The target is a DUF6318 domain-containing protein from Brachybacterium: MPRRLLSAAAACTLLLGLAACGEGGDGPVTTPPPSIDISGSSDGGGDDGAASDGGGDDASPSAAPEVPAPDPADYPGMDENTPEGAEQAFRYYMVLMIWGYQTGNVEGMESREIGSCKTCAENRRIILDNSEAGLYWSATSIEDVGVVHYDSEEFDFEVGYIFVLGEHEEPNLETGELELEPATRYTTAAVMDWVDGAWKVVSVRVTAEAG

The starting design is a 94-residue minibinder: MRKEESSYYDYLSKEEAEKLREILEKHGIKAKPKGGELYVIEPKDDRLRIKRKGNLLFIKAIIPEEDGDTYSLFFAAEDIEEMAEAVIDVIEEL

Folding the sequences together gives this model.
């Protein structure tokens, strides 16, 4: 069924090798994305423009906290300039990307990329476009298989990270309808560089293993 | 020039590397141990590197693209027999 390729294309867009092109477009300004707090109001997403008359903002749509943000404490060492730190930083980045698809929030991703990473920018754009349309991935699990590093020719390390993304629902990008995605093992690789006291993703590739 | 004090990996033991090499050789795949890793040298010249980290064995496979660039794929296995199967499968795809 070609829909798996489409769902993997949301993740597999990272696989197109756009990072391998090496051309970091700086054309699109980083205009603030529309701030959709995942409240999911189909009526326009905005807070109706009026404070409630209930003596508080309890009637206002609020950010949808259904999927908690990734906790940096679960990635010990990611702020250290070590090979293990690069591994943890890339794990954190991938979980931030998945969380972005679930919530529309790309701020964590943006802070951890080199601006020339085209695959990074492509995923952020897709996340933001989906969020503007009110489309989000459902909650899921991420089960680590393993993480490993190798020396990089031009940068500090190349990191491989393999995980299983649990069963979840994704919007079909053409129809907007949610489709069930089975648990899928992902093989990811990134080039990582230590820049200004932090690990940054220079390029990333995501491959879904076909079942 | 290792400033870090931590040990990164448990490399392939000599026994693991030899066992894996022997299994692969029965399938026409020649590999050479070097530096705690095992490198496949035939039929796919030096495009697969195998090492251990913790309880897993990892393959890094270097895949050529049509434009002459390359990219890396990573595979993991829990034991030598599983790793040998993974190496065989990757070579058949390359």
């Amino acid at each position: 069924m070609p829909r798996r390729l489409l769902s993997a294309a949301a993740a597999c867009t990272l696989l197109l090798g756009l990072a391998a092109c090496g051309e970091g477009g700086d054309g699109p300004v980083t205009t603030p994305p529309p701030s959709i707090d995942i409240s999911g109001s189909s009526d326009g997403g905005g807070d109706d423009g009026a404070a409630s008359d209930g003596g508080g903002d309890d009637a206002s749509p609020s950010a949808a906290p259904e999927v908690p943000a990734p906790d940096p404490a679960d990635y010990p060492g990611m702020d250290e300039n070590t090979p293990e730190g690069a591994e943890q930083a890339f794990r954190y980045y991938m979980v931030l990307m998945i969380w972005g698809y679930q919530t529309g929030n790309v701020e964590g991703m943006e802070s951890r990329e080199i601006g020339s990473c085209k695959t990074c920018a492509e995923n952020r754009r897709i996340i933001l476009d989906n969020s503007e349309a009110g489309l989000y991935w459902s909650a899921t699990s991420i089960e680590d298989v393993g993480v490993v590093h190798y020396d990089s020719e031009e940068f500090d390390f190349e990191v491989g990270y393999i995980f299983v993304l649990g069963e979840h629902e994704e919007p079909n990008l053409e129809t907007g309808e949610l489709e069930l995605e089975p648990a899928t093992r992902y093989t990811t690789a990134a080039v990582m560089d230590w820049v200004d006291g932090a690990w940054k993703v220079v390029s990333v590739r995501v491959t879904a293993e076909a079942g | 020039m290792r400033k870090e004090e931590s040990s990164y990996y448990d490399y392939l033991s000599k026994e693991e590397a030899e066992k894996l090499r022997e299994i692969l050789e029965k399938h026409g795949i020649k590999a050479k141990p070097k530096g705690g890793e095992l490198y496949v040298i035939e039929p796919k010249d030096d495009r697969l590197r195998i090492k251990r980290k913790g309880n897993l064995l990892f393959i890094k496979a270097i895949i050529p693209e049509e434009d002459g660039d390359t990219y890396s794929l990573f595979f993991a296995a829990e034991d030598i027999e599983e790793m040998a199967e993974a190496v065989i499968d990757v070579i058949e795809e390359l």

The site lies mainly on the target's strands. Val145, Val148, Tyr150, Ile162 and Ala189 form a largely nonpolar surface with Gly146 and Gly160, while Glu87, Glu158 and Arg205 supply charges. The binder meets it chiefly with strands 3, 4 and 5.

All structures and binding effects here are model predictions, and experiments might show otherwise. Each variant makes one edit to the working design, the best so far, and is compared with it.

## Variant 1: K60Y

What does K60Y do in the binder's strand 4? Predicted binding is reduced. Lys60 lies against target Tyr150 and forms a salt bridge with target Glu158. Tyrosine cannot supply that positive charge, which may explain the loss, although the variant has no reliable pose to inspect.

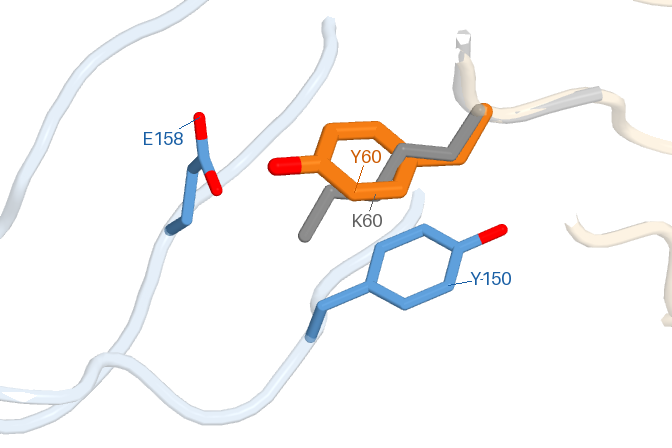
K60Y laid onto the earlier pose, with the old side chain gray, the new one orange, and target Tyr150 and Glu158 blue. Only one of the repeated predictions is pictured each time, with dashes for its possible hydrogen bonds; a bond that most other predictions lack is treated as absent in the text.

## Variant 2: F74K

How does F74K fare in strand 5? It is predicted to destabilize the complex. Binder Phe74 rests on target Val148, Tyr150, Val159, Gly160 and Ala189. The lysine's placement is uncertain, but burying a charge in this nonpolar patch would probably be costly.

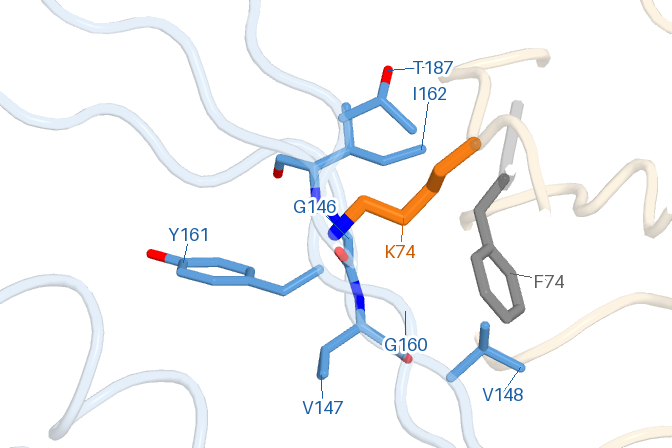
F74K laid onto the earlier pose, near target Val148, Gly160 and Ile162.

## Variant 3: F74N

What about a neutral side chain, with F74N? This edit is expected to reduce affinity. No dependable pose emerges, but asparagine is short and polar, and probably cannot cover the surface that the phenyl ring does.

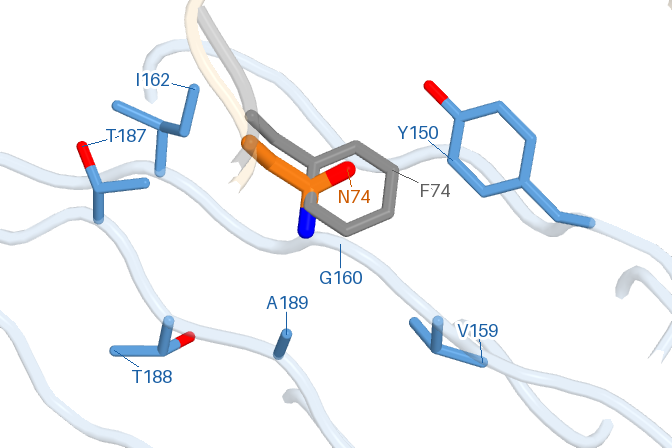
F74N with target Tyr150, Val159, Gly160 and Ala189.

## Variant 4: S72G

What follows from S72G, also in strand 5? Predicted binding is reduced. Binder Ser72 hydrogen-bonds to target Glu158. Glycine has no hydroxyl and tends to loosen strands, so either effect could contribute, though the variant's contacts are unresolved.

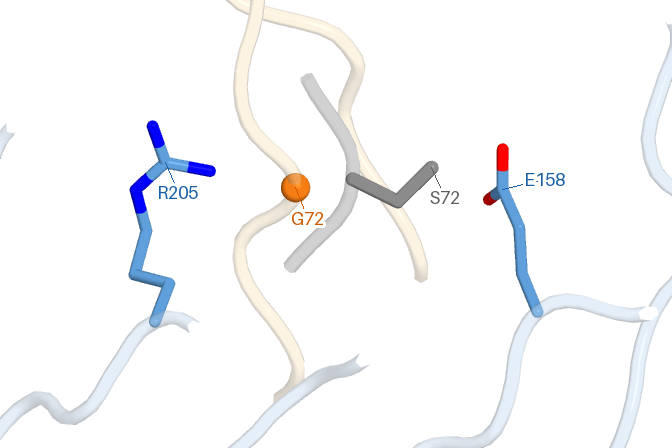
S72G with target Glu158 and Arg205.

## Variant 5: F74W

How does a larger aromatic ring compare, with F74W? The complex is predicted to be less stable. Tryptophan may be too bulky for the space Phe74 occupies between target Val148, Tyr150 and Ala189, but there is no trustworthy pose to confirm this.

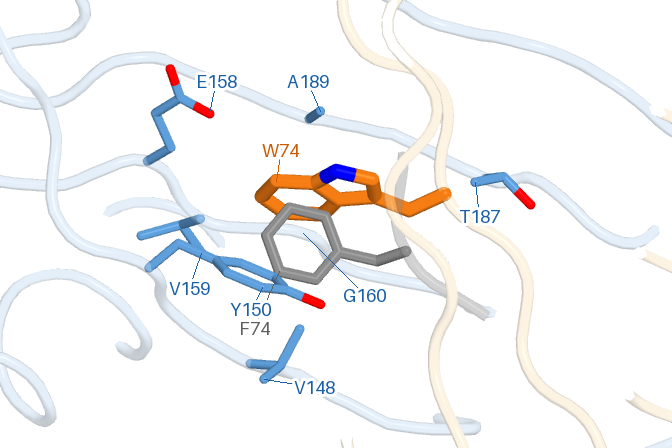
F74W with target Val148, Tyr150, Gly160 and Ala189.

## Variant 6: D69M

What happens when D69M removes a charge from strand 5? Predicted binding is about the same, so the working design keeps Asp69. Neither side chain holds a steady contact with the target.

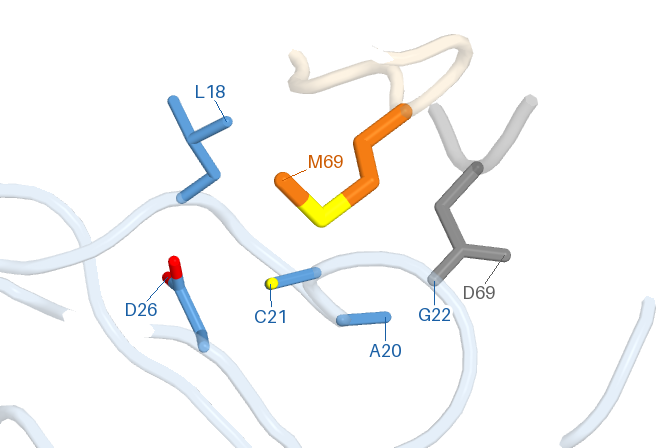
D69M, with the old binder laid onto the new pose, near target Leu18, Cys21 and Asp26.

## Variant 7: F74Q

Where does F74Q rank? It is expected to reduce affinity. Glutamine reaches farther than asparagine, but its polar amide is probably a poor substitute for a ring lying on nonpolar residues. The variant cannot be placed with confidence.

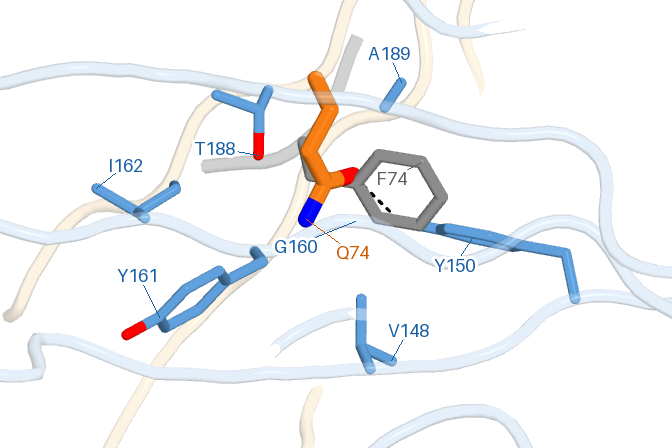
F74Q with target Val148, Tyr150, Gly160 and Ala189.

## Variant 8: F58W

What does F58W do in strand 4? It is expected to enhance affinity greatly, and it enters the working design. Binder Phe58 contacts target Gly146, Val148 and Ile162; Trp58 keeps these and adds target Val147. Glycine leaves open space on a strand's surface, and the broader indole plausibly fills it better.

The pose also shifts, separating binder Tyr8 from target Glu84 and binder Arg49 from target Tyr150, so the effect extends beyond the ring.

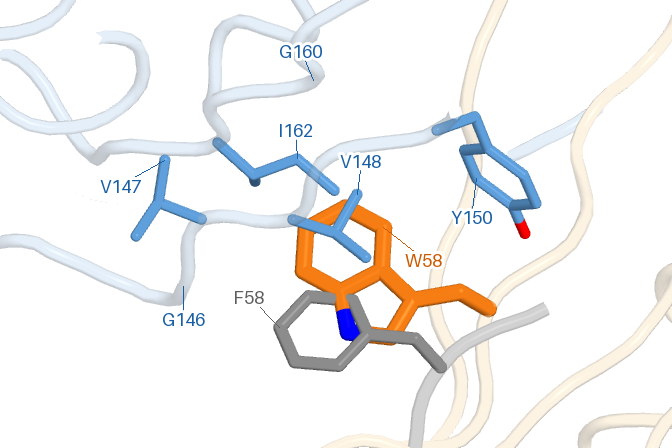
F58W with target Gly146, Val147, Val148 and Ile162.

## Variant 9: E65S

How does E65S fare in the same strand? Predicted binding is reduced, and Glu65 stays. Its salt bridge with target Arg205 is the likely loss, since the short, neutral serine finds no lasting partner. In the shifted pose binder Asp89 pairs with target Arg4, apparently without making up the difference.

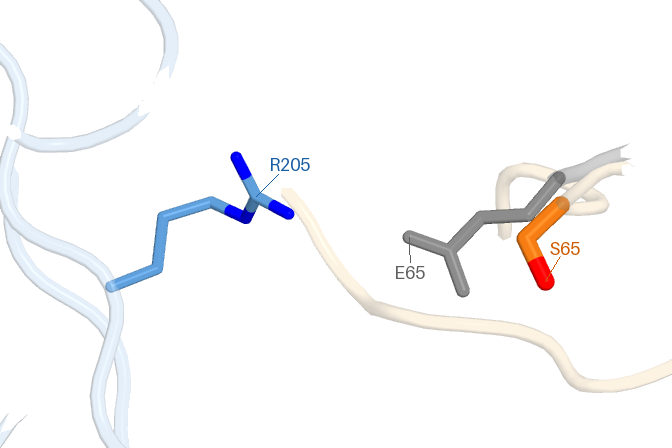
E65S with target Arg205.

## Variant 10: I59L

What comes of moving a side-chain branch in strand 4, with I59L? The edit is predicted to stabilize the complex and is carried forward. Both isoleucine and leucine only graze target Tyr150, so direct contact does not explain the gain.

The benefit may come through a shift in pose, which returns binder Arg49 to target Tyr150 and brings binder Val90 against target Leu6.

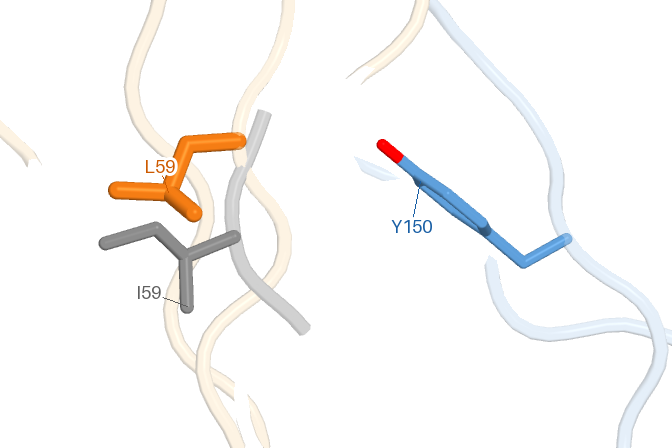
I59L with target Tyr150.

## Variant 11: D89E

Does lengthening an acid in helix 2, with D89E, matter? Predicted binding is essentially unchanged, and the edit is left out. Neither acid engages the target steadily here. Binder Val90 loses target Leu6 at no evident cost, suggesting that this contact counts for little.

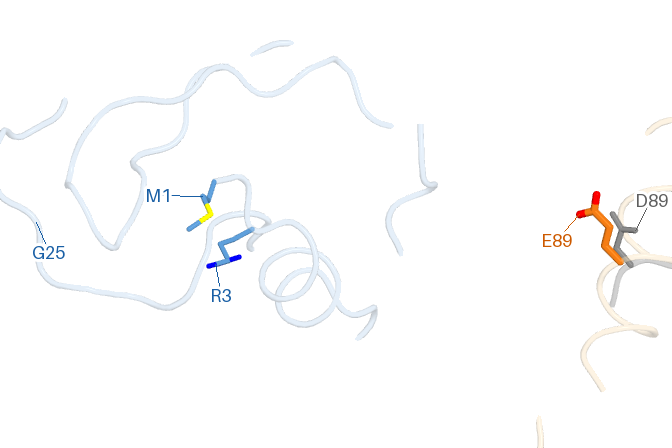
D89E with target Met1, Arg3 and Gly25.

## Variant 12: F74A

What is the effect of F74A in strand 5? It is predicted to destabilize the complex severely, so Phe74 remains. Alanine gives up the ring's packing against target Val148, Tyr150 and Val159, and merely brushes target Gly160, Ile162, Thr187, Thr188 and Ala189. A methyl group probably leaves this patch underfilled.

The binder shifts, setting its Lys51 against target Val148 and pairing its Glu85 with target Arg3, but these contacts do not compensate.

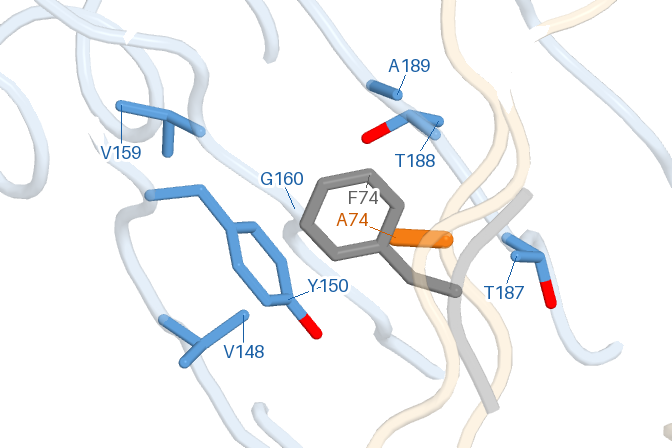
F74A with target Val148, Tyr150, Gly160 and Ala189.

## Variant 13: E37M

How does E37M compare, in strand 2? Predicted affinity holds about level, and the edit is not kept. Glu37 scarcely reaches target Tyr150, whereas methionine settles against it. As the pose shifts, binder Arg49 and Trp58 gain backbone hydrogen bonds to that tyrosine, and binder Phe74 meets target Glu158. The contacts do not explain why these additions bring no net gain.

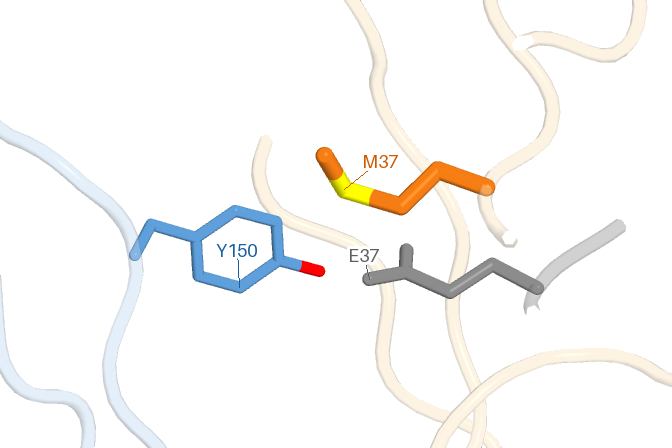
E37M with target Tyr150.

## Variant 14: E93H

What does E93H change in helix 2? Predicted binding is about the same, so Glu93 is retained. Either side chain lies against target Leu6, suggesting little preference between them. The pose shifts, and binder Val90 loses its contact with that leucine.

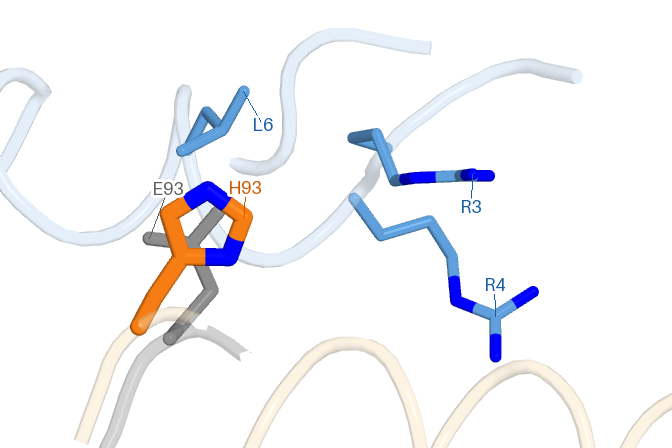
E93H with target Arg3, Arg4 and Leu6.

## Variant 15: E82T

What about E82T, earlier in that helix? It leaves predicted stability much as it was and is set aside. Neither glutamate nor threonine has a consistent partner on the target.

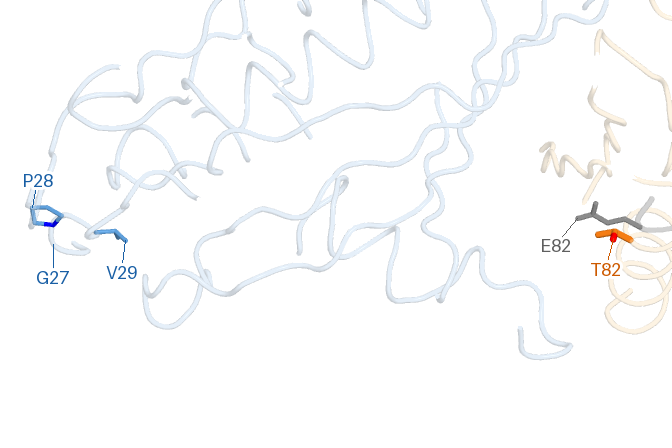
E82T with target Gly27, Pro28 and Val29.

## Variant 16: E85L

How does a nonpolar side chain fare in helix 2, with E85L? No clear change in affinity is expected, and Glu85 stays. The pose shifts, but the glutamate only skims target Met1 and leucine makes no steady contact, so little seems to be at stake.

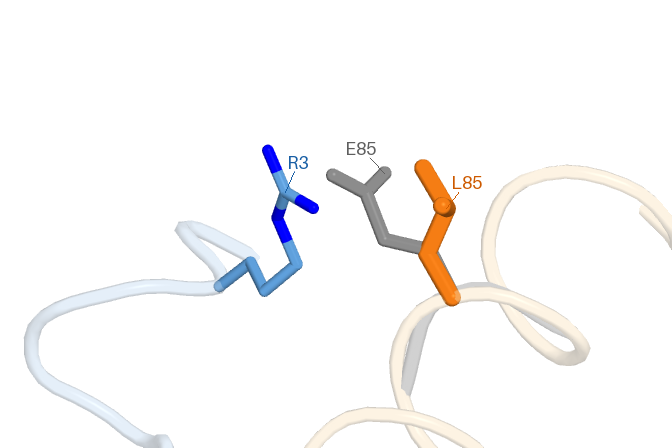
E85L, with the old binder laid onto the new pose, near target Arg3.

## Variant 17: A86I

What does A86I do at the neighboring position? Predicted binding is improved, and the edit joins the working design. Neither alanine nor isoleucine touches the target steadily. Elsewhere, however, backbone hydrogen bonds appear from binder Phe74 to target Thr187 and from binder Ala76 to target Arg185. The larger side chain may adjust the binder's internal packing and help seat strand 5.

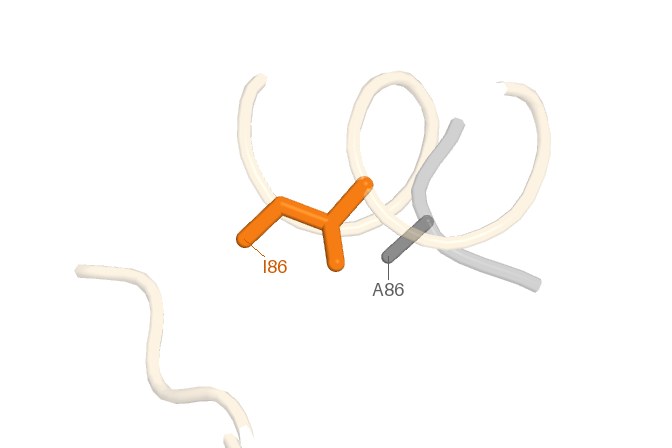
A86I, with no target residue close enough to be drawn.

## The final design and what the target wants

The best design overall combines F58W, I59L and A86I. Its interface is modelled with confidence, and its predicted binding is far better than that of the start.

Its sequence is: MRKEESSYYDYLSKEEAEKLREILEKHGIKAKPKGGELYVIEPKDDRLRIKRKGNLLWLKAIIPEEDGDTYSLFFAAEDIEEMAEIVIDVIEEL

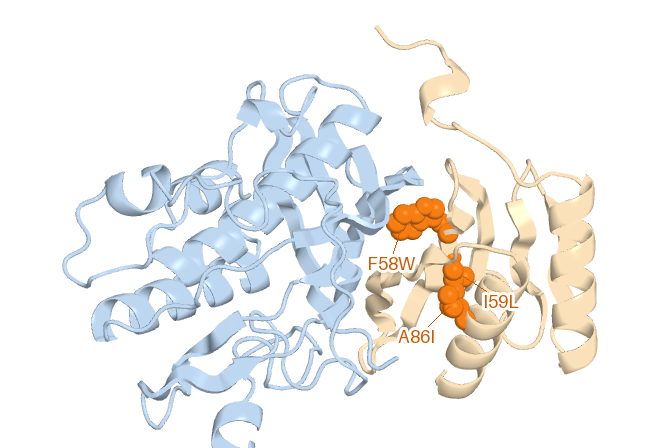
The final complex, with the target pale blue, the binder pale orange and the side chains changed by F58W, I59L and A86I as orange spheres.

The predictions favor two aromatic side chains, each sized to its own patch. Binder position 58 does much better with tryptophan than phenylalanine over target Gly146, Val147, Val148 and Ile162. Position 74 prefers phenylalanine to every alternative tried, whether smaller, larger, polar or charged.

Around these rings, the predictions favor matched polar partners: binder Lys60 and Ser72 for target Glu158, and binder Glu65 for target Arg205. The final interface also places binder Arg49 and Lys51 on target Tyr150, binder Lys53 by target Glu87, binder Leu56 on target Val145 and binder Tyr71 on target Arg205, though no variant tests these positions. Binder Leu59 and Ile86 are favored too, probably for indirect effects on fit.

For predicted affinity, avoid replacing Phe74 or removing the partners of target Glu158 and Arg205. Expect little from editing the binder's acids at 37, 69, 82, 85, 89 and 93, where the substitutions tried make no clear difference, even when they add contacts.